Student: The target is Peptidase M15: MMNLSPHFTLEELTRSEIADRFNIDNAPKEQGILDNLKLLAEELENVRDLLNNPIRINSAYRCLSVNDKLGSKPTSAHTKGLAADLTCSGYGTPRDVVAAIARSNLEYDQVILEFDRWVHYAIAPKGEKPRKQKLIIDKNGTRPFA

The starting minibinder is: QNPFSKEILKKMVKAAKKMAKNNGEKFPKSLDPDNVDEEDFLDFLDSLFGDERDVLADYAMELSQ

This is the structural model for those sequences.
């Protein structure tokens, strides 16, 4: 098991029940994706420090085979190792978590409150300027947070 | 709920049903795309694996663009 950062491992950021069920190898094969996951883990440490509580990673990287099995387009930041879905119950609700991140100086590309149930946290690729988007996705569509 | 919200939920329930079928998972009879109860859908989302929920959220973003 490979530690990408003090609190986040490669196994945790590549865990997929769908991959396990269908015997798909969800290990990243490209160095670029591994580099992205290292950057993501480092940013998740900054999120953890902000919230001063452990973060639960619901999902992060999914390879294109898992993505295809789930019927999704290959455009998601999750397929590039640039996003994680998370909760932090020790800090508060997913809405509380998004609000804290939105008030911070963290260099996120996106932070999204999804269905009031979890937080999507995404970083920009190395060398690209983060958009710092703050969004809500739910039954009413996509709209700005705050 | 407004017509836009009902259309999004209808499409989300259809996508979730197809995903459950493809993955060999049970799908609740109470989640009817033609009569969606939002709270029942959210409870169903809580039951999914993280990568399943993530894909459905990506789809929701696509629908709202």
């Amino acid at each position: 098991m490979m530690n990408l950062s003090p609190h986040f491992t490669l196994e945790e950021l590549t865990r997929s029940e769908i991959a396990d069920r269908f015997n798909i190898d969800n290990a990243p094969k490209e160095q670029g994706i591994l580099d992205n996951l290292k950057l993501l883990a480092e940013e998740l440490e900054n999120v953890r420090d902000l919230l001063n509580n452990p973060i639960r990673i619901n999902s992060a990287y999914r390879c294109l085979s898992v993505n295809d099995k789930l019927g999704s387009k290959p455009t998601s930041a999750h397929t590039k190792g640039l996003a994680a879905d998370l909760t932090c119950s020790g800090y508060g609700t997913p809405r509380d978590v998004v609000a804290a991140i939105a008030r911070s100086n963290l260099e996120y590309d996106q932070v999204i409150l999804e269905f009031d149930r979890w937080v999507h946290y995404a970083i920009a690729p190395k060398g690209e300027k983060p958009r710092k988007q703050k969004l809500i996705i739910d039954k009413n569509g996509t709209r700005p947070f705050a | 709920q407004n017509p836009f919200s009902k259309e999004i939920l209808k499409k989300m329930v259809k996508a979730a049903k197809k995903m459950a079928k493809n993955n060999g998972e049970k799908f609740p009879k109470s989640l009817d795309p033609d009569n969606v109860d939002e709270e029942d859908f959210l409870d169903f989302l809580d039951s999914l694996f993280g990568d399943e929920r993530d894909v459905l959220a990506d789809y929701a973003m696509e629908l709202s663009q």

All structures and binding outcomes here are computed, not measured.

What does D51E do?

Tutor: Binder Asp51 hydrogen-bonds to target Ser16 and touches Ile18 and Leu70. Predicted binding is essentially unchanged, so the starting design remains the template. Glutamate adds backbone hydrogen bonds to target Glu17 and Ile18, perhaps offset by repulsion from Glu17.

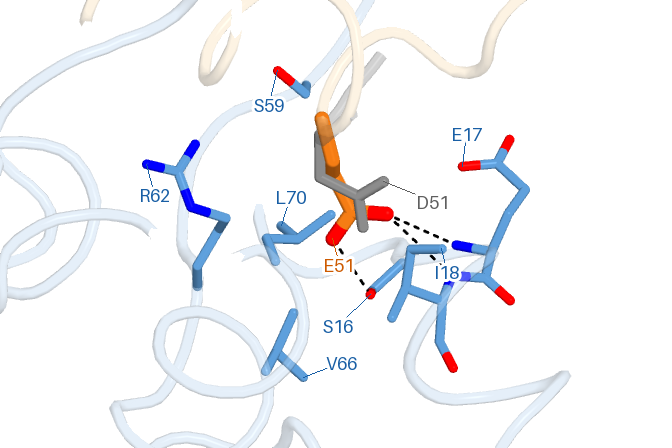
D51E is shown near target Ser16, Glu17 and Ile18, with the old side chain gray, the new one orange and target residues blue. The close-ups each come from a single predicted structure, whose polar contacts are dashed; the discussion ignores those that don't recur across predictions.

Student: What about S5L, D54E and A57K together?

Tutor: Binder Ser5 grazes target Lys139 and Asn140, Asp54 bonds with target Arg62 and His78, and Ala57 rests on target Glu114. Computed binding goes down sharply. No reliable pose emerges; the longer side chains may crowd the site, but none can be blamed individually.

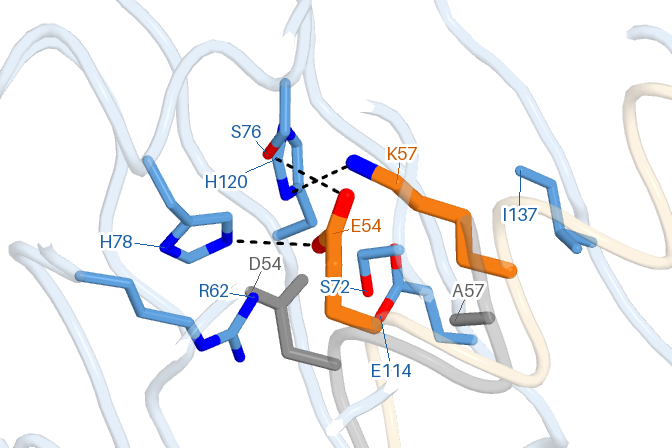
D54E and A57K appear with target Arg62, His78 and Glu114.

Student: And F49L, D58N and E62M?

Tutor: Binder Phe49 lies against target Glu17, Ile18 and Arg21, while Asp58 and Glu62 form salt bridges with target Arg62 and Lys73. Predicted binding is greatly reduced. The variant's placement is uncertain, though removing two acids that face positive charges plausibly contributes.

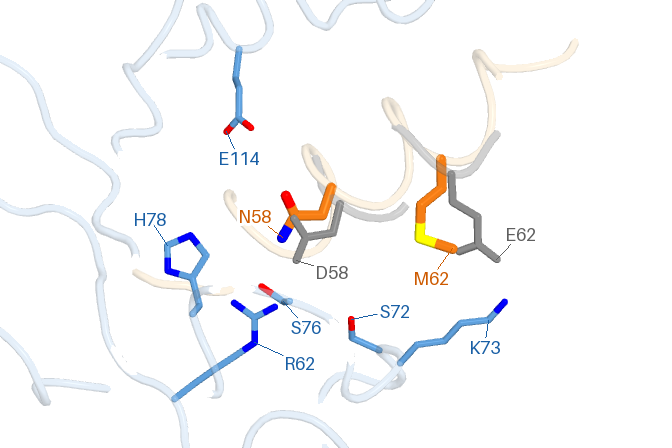
D58N and E62M are overlaid on the template's pose, near target Arg62 and Lys73.

Student: How does M12W fare?

Tutor: Met12, in the binder's first helix, only brushes target Phe115. Computed binding goes down. Tryptophan reaches target Phe115, Asp138 and Lys139, but binder Asp54 loses its salt bridge to target Arg62, suggesting that the bulk disturbs the fit elsewhere.

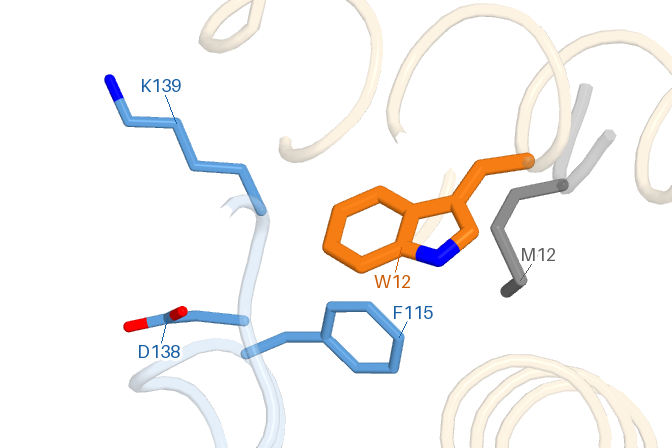
M12W is drawn with target Phe115, Asp138 and Lys139.

Student: What happens with F41L?

Tutor: Phe41, in the binder's second helix, leans on target Phe115. This replacement reduces predicted binding and leaves no dependable pose. Leucine may be a poor substitute for contact between two aromatic rings.

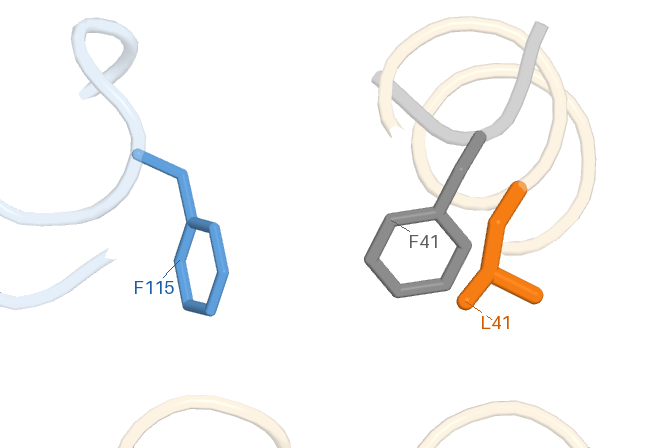
F41L is shown beside target Phe115.

Student: And M19K, E25L and L45V?

Tutor: Binder Met19 skims target Leu70, Glu25 pairs with target Arg21, and Leu45 touches target Phe115. Computed binding goes far down, and the binder cannot be placed with confidence. Losing a salt bridge and hydrophobic surface could both matter.

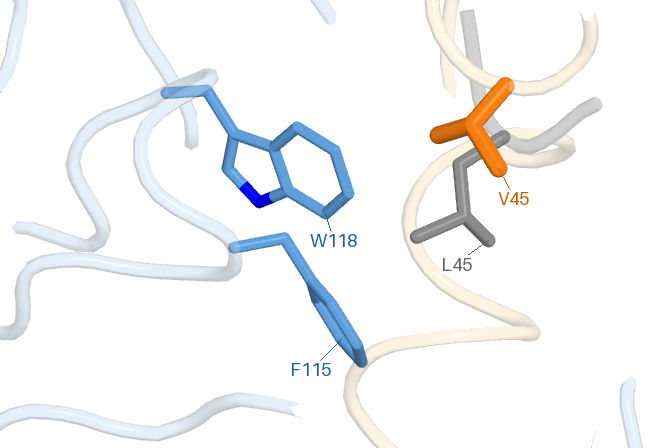
L45V appears with target Phe115 and Trp118.

Student: What does A15K do?

Tutor: Ala15, in the binder's first helix, has no consistent target contact. Predicted binding is improved, and this variant becomes the template. Lysine hydrogen-bonds to the backbone of target Gly71, so its length probably helps it reach a loop that alanine cannot.

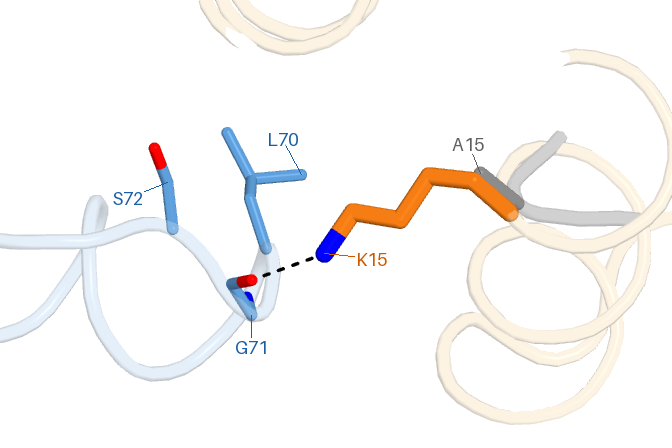
A15K is drawn near target Leu70, Gly71 and Ser72.

Student: What about S5A with D54S?

Tutor: Binder Ser5 touches target Lys139 and Asn140; Asp54, in the binder's third helix, pairs with target Arg62 but sits near target Asp85. Computed binding goes up, and both replacements are kept. Ala5 still touches Lys139, while Ser54 hydrogen-bonds to target Arg62, His78 and Asp85. Relief of repulsion between acids is a likely reason, although neither replacement is tested alone.

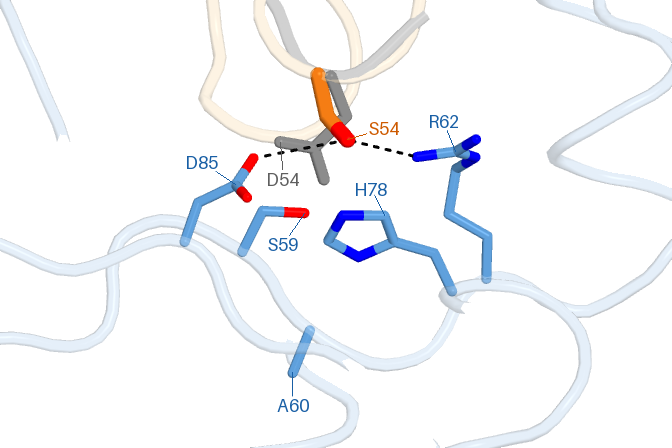
D54S is shown among target Arg62, His78 and Asp85.

Student: And N22K?

Tutor: Binder Asn22 hydrogen-bonds through its backbone to target Lys69. Predicted binding is strongly reduced. Lysine gains a salt bridge with target Asp68, but the binder shifts, and its Phe41, Leu42 and Leu45 leave target Phe115. That lost packing may outweigh the new charge pair in this template.

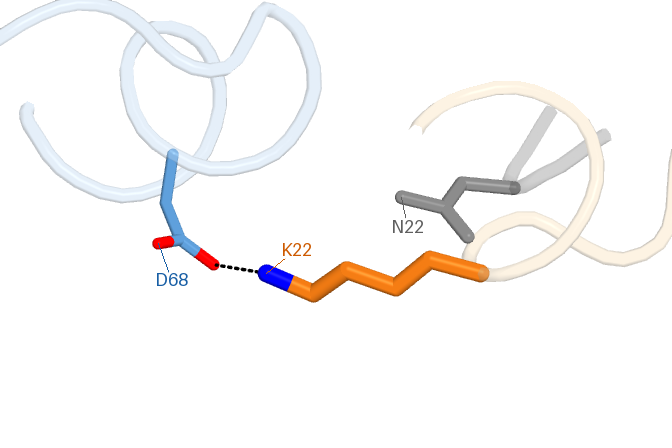
N22K appears with target Asp68.

Student: How do A5E, N23F and E52W fare?

Tutor: Binder Ala5, Asn23 and Glu52 touch target Lys139, Phe22 and Ile18, respectively. Computed binding goes down steeply. Glu5 pairs with Lys139 and both new rings meet target Ile18 and Leu70, while binder Asn22 loses its bond to target Lys69. These contacts do not explain so large a drop.

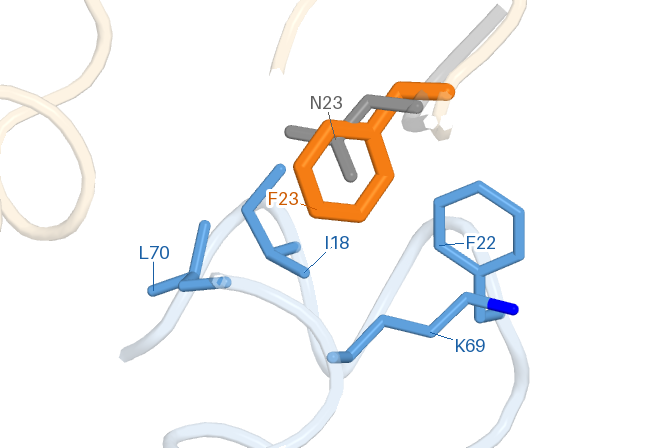
N23F is drawn with target Ile18, Phe22, Lys69 and Leu70.

Student: What about N2T with N23I?

Tutor: Binder Asn2 hydrogen-bonds to target Asn140, and Asn23 rests on target Phe22. The pair reduces predicted binding. Ile23 keeps that contact and adds a backbone bond to target Arg21, but Thr2 has no stable partner, and binder Phe41 and Leu45 leave target Phe115. Either loss might contribute.

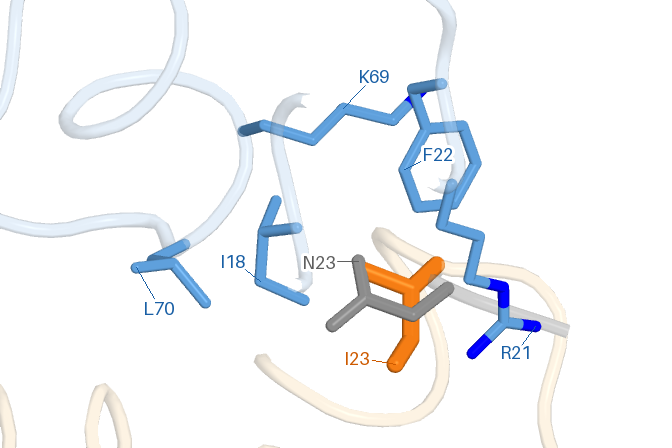
N23I is shown near target Arg21 and Phe22.

Student: And I8L?

Tutor: Ile8, in the binder's first helix, lies against target Lys139. Computed binding goes up, making this the template. Leucine keeps the contact while the pose shifts: binder Met12 meets Lys139, and Lys15 and Met19 settle on target Gly71. The helix may sit better, even though some contacts disappear, including binder Phe41 with target Phe115 and binder Asn22 with target Lys69.

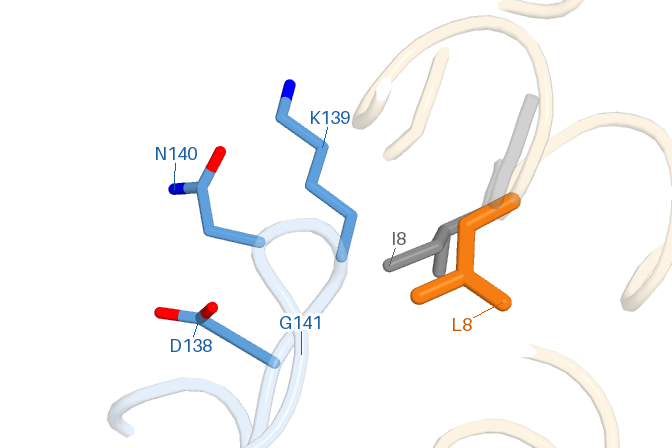
I8L appears beside target Asp138, Lys139 and Asn140.

Student: What happens with E25S, A57V and L63A?

Tutor: Binder Glu25 pairs with target Arg21, Ala57 touches target Glu114 and Ile137, and binder Leu63 makes no lasting contact. Predicted binding is much reduced. Without a trustworthy pose, a missing salt bridge and crowding by valine are only possible explanations.

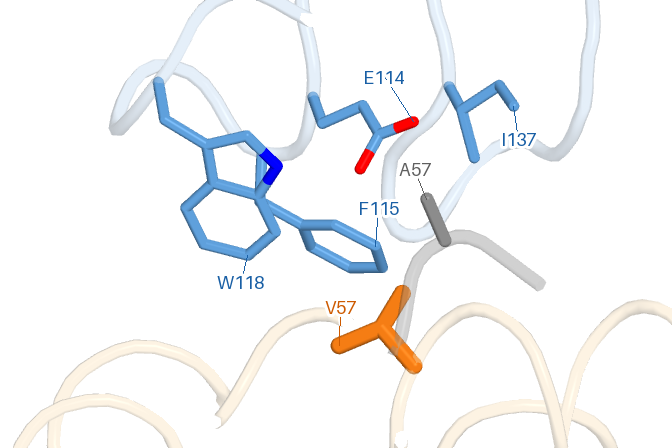
A57V is drawn with target Glu114, Phe115 and Ile137.

Student: And N22K, N23L and D58E?

Tutor: Binder Asn22 now lacks a regular partner, Asn23 contacts target Phe22 and Lys69, and Asp58 bonds with target Arg62 and Ser72. Predicted binding is improved, and all three enter the template. Lys22 pairs with target Asp68, Leu23 lies against Phe22 and Lys69, and Glu58 keeps both bonds while adding one to target Ser76. Any of these could help. N22K alone hurt earlier, so its effect apparently depends on the template or accompanying replacements.

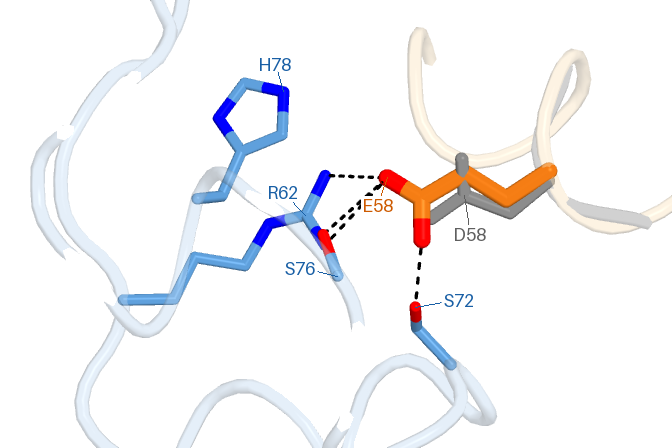
D58E is shown with target Arg62, Ser72 and Ser76.

Student: What does V55A do?

Tutor: Val55, in the binder's third helix, touches target Leu70. Computed binding goes down a long way. Alanine still reaches Leu70, but binder Ser54, Leu56 and Ala57 lose packing against target Asp85, Phe115 and Ile137. Valine's bulk probably helps seat this helix.

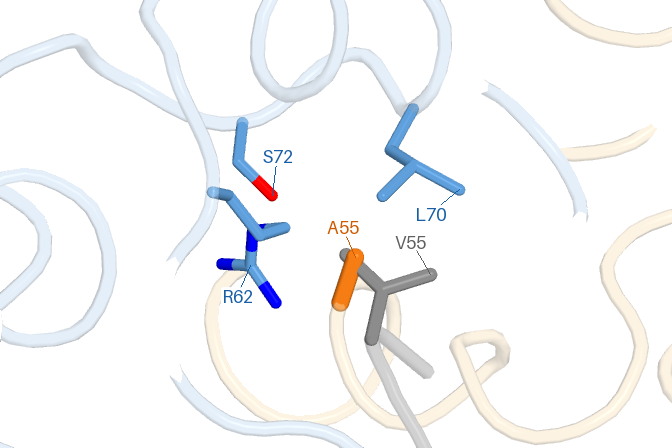
V55A appears near target Arg62, Leu70 and Ser72.

Student: And L48F?

Tutor: Leu48, in the binder's second helix, hydrogen-bonds through its backbone to target Arg21. Predicted binding is reduced. Phenylalanine preserves that bond, and the contacts offer no clear cause.

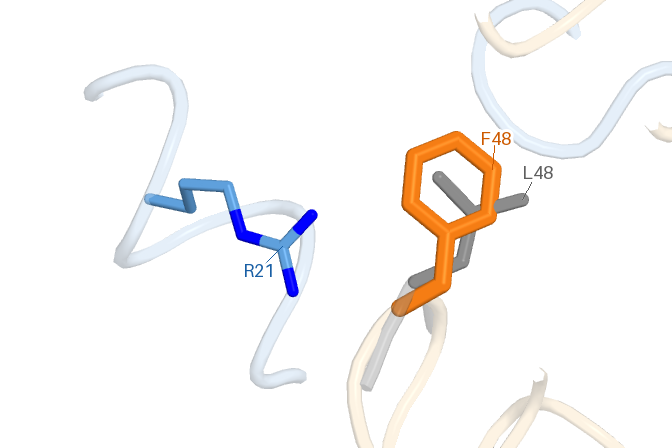
L48F is drawn beside target Arg21.

Student: Which design is best overall?

Tutor: The one carrying S5A, I8L, A15K, N22K, N23L, D54S and D58E, whose predicted binding is greatly improved over the start: QNPFAKELLKKMVKKAKKMAKKLGEKFPKSLDPDNVDEEDFLDFLDSLFGDERSVLAEYAMELSQ

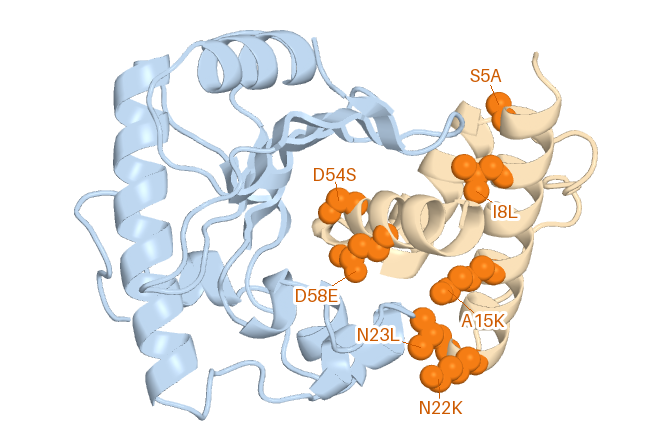
The final complex shows the target in pale blue, the binder in pale orange and side chains changed from the start as orange spheres.

Student: What does this target want from a binder?

Tutor: On the binder's third helix, the predictions favor a small, neutral, polar residue at 54 beside target Asp85, valine's bulk at 55 against target Leu70, alanine at 57 by target Glu114, and an acid at 58 facing target Arg62. On the first helix, they favor leucine at 8 against target Lys139 and lysine at 15 reaching target Gly71. Lysine at 22 facing target Asp68 and leucine at 23 on target Phe22 suit the later template, and an acid at 25 pairs with target Arg21. Of these preferences, only those at 8, 15 and 55 rest on single replacements.

The predictions disfavor large aromatics at binder positions 12 and 48, shrinking Val55 and, in the starting design, shrinking Phe41. Combinations that enlarge Ala57 or remove acids facing the target's arginines also fare poorly. Avoid gaining a local contact at the expense of packing or charge pairs elsewhere.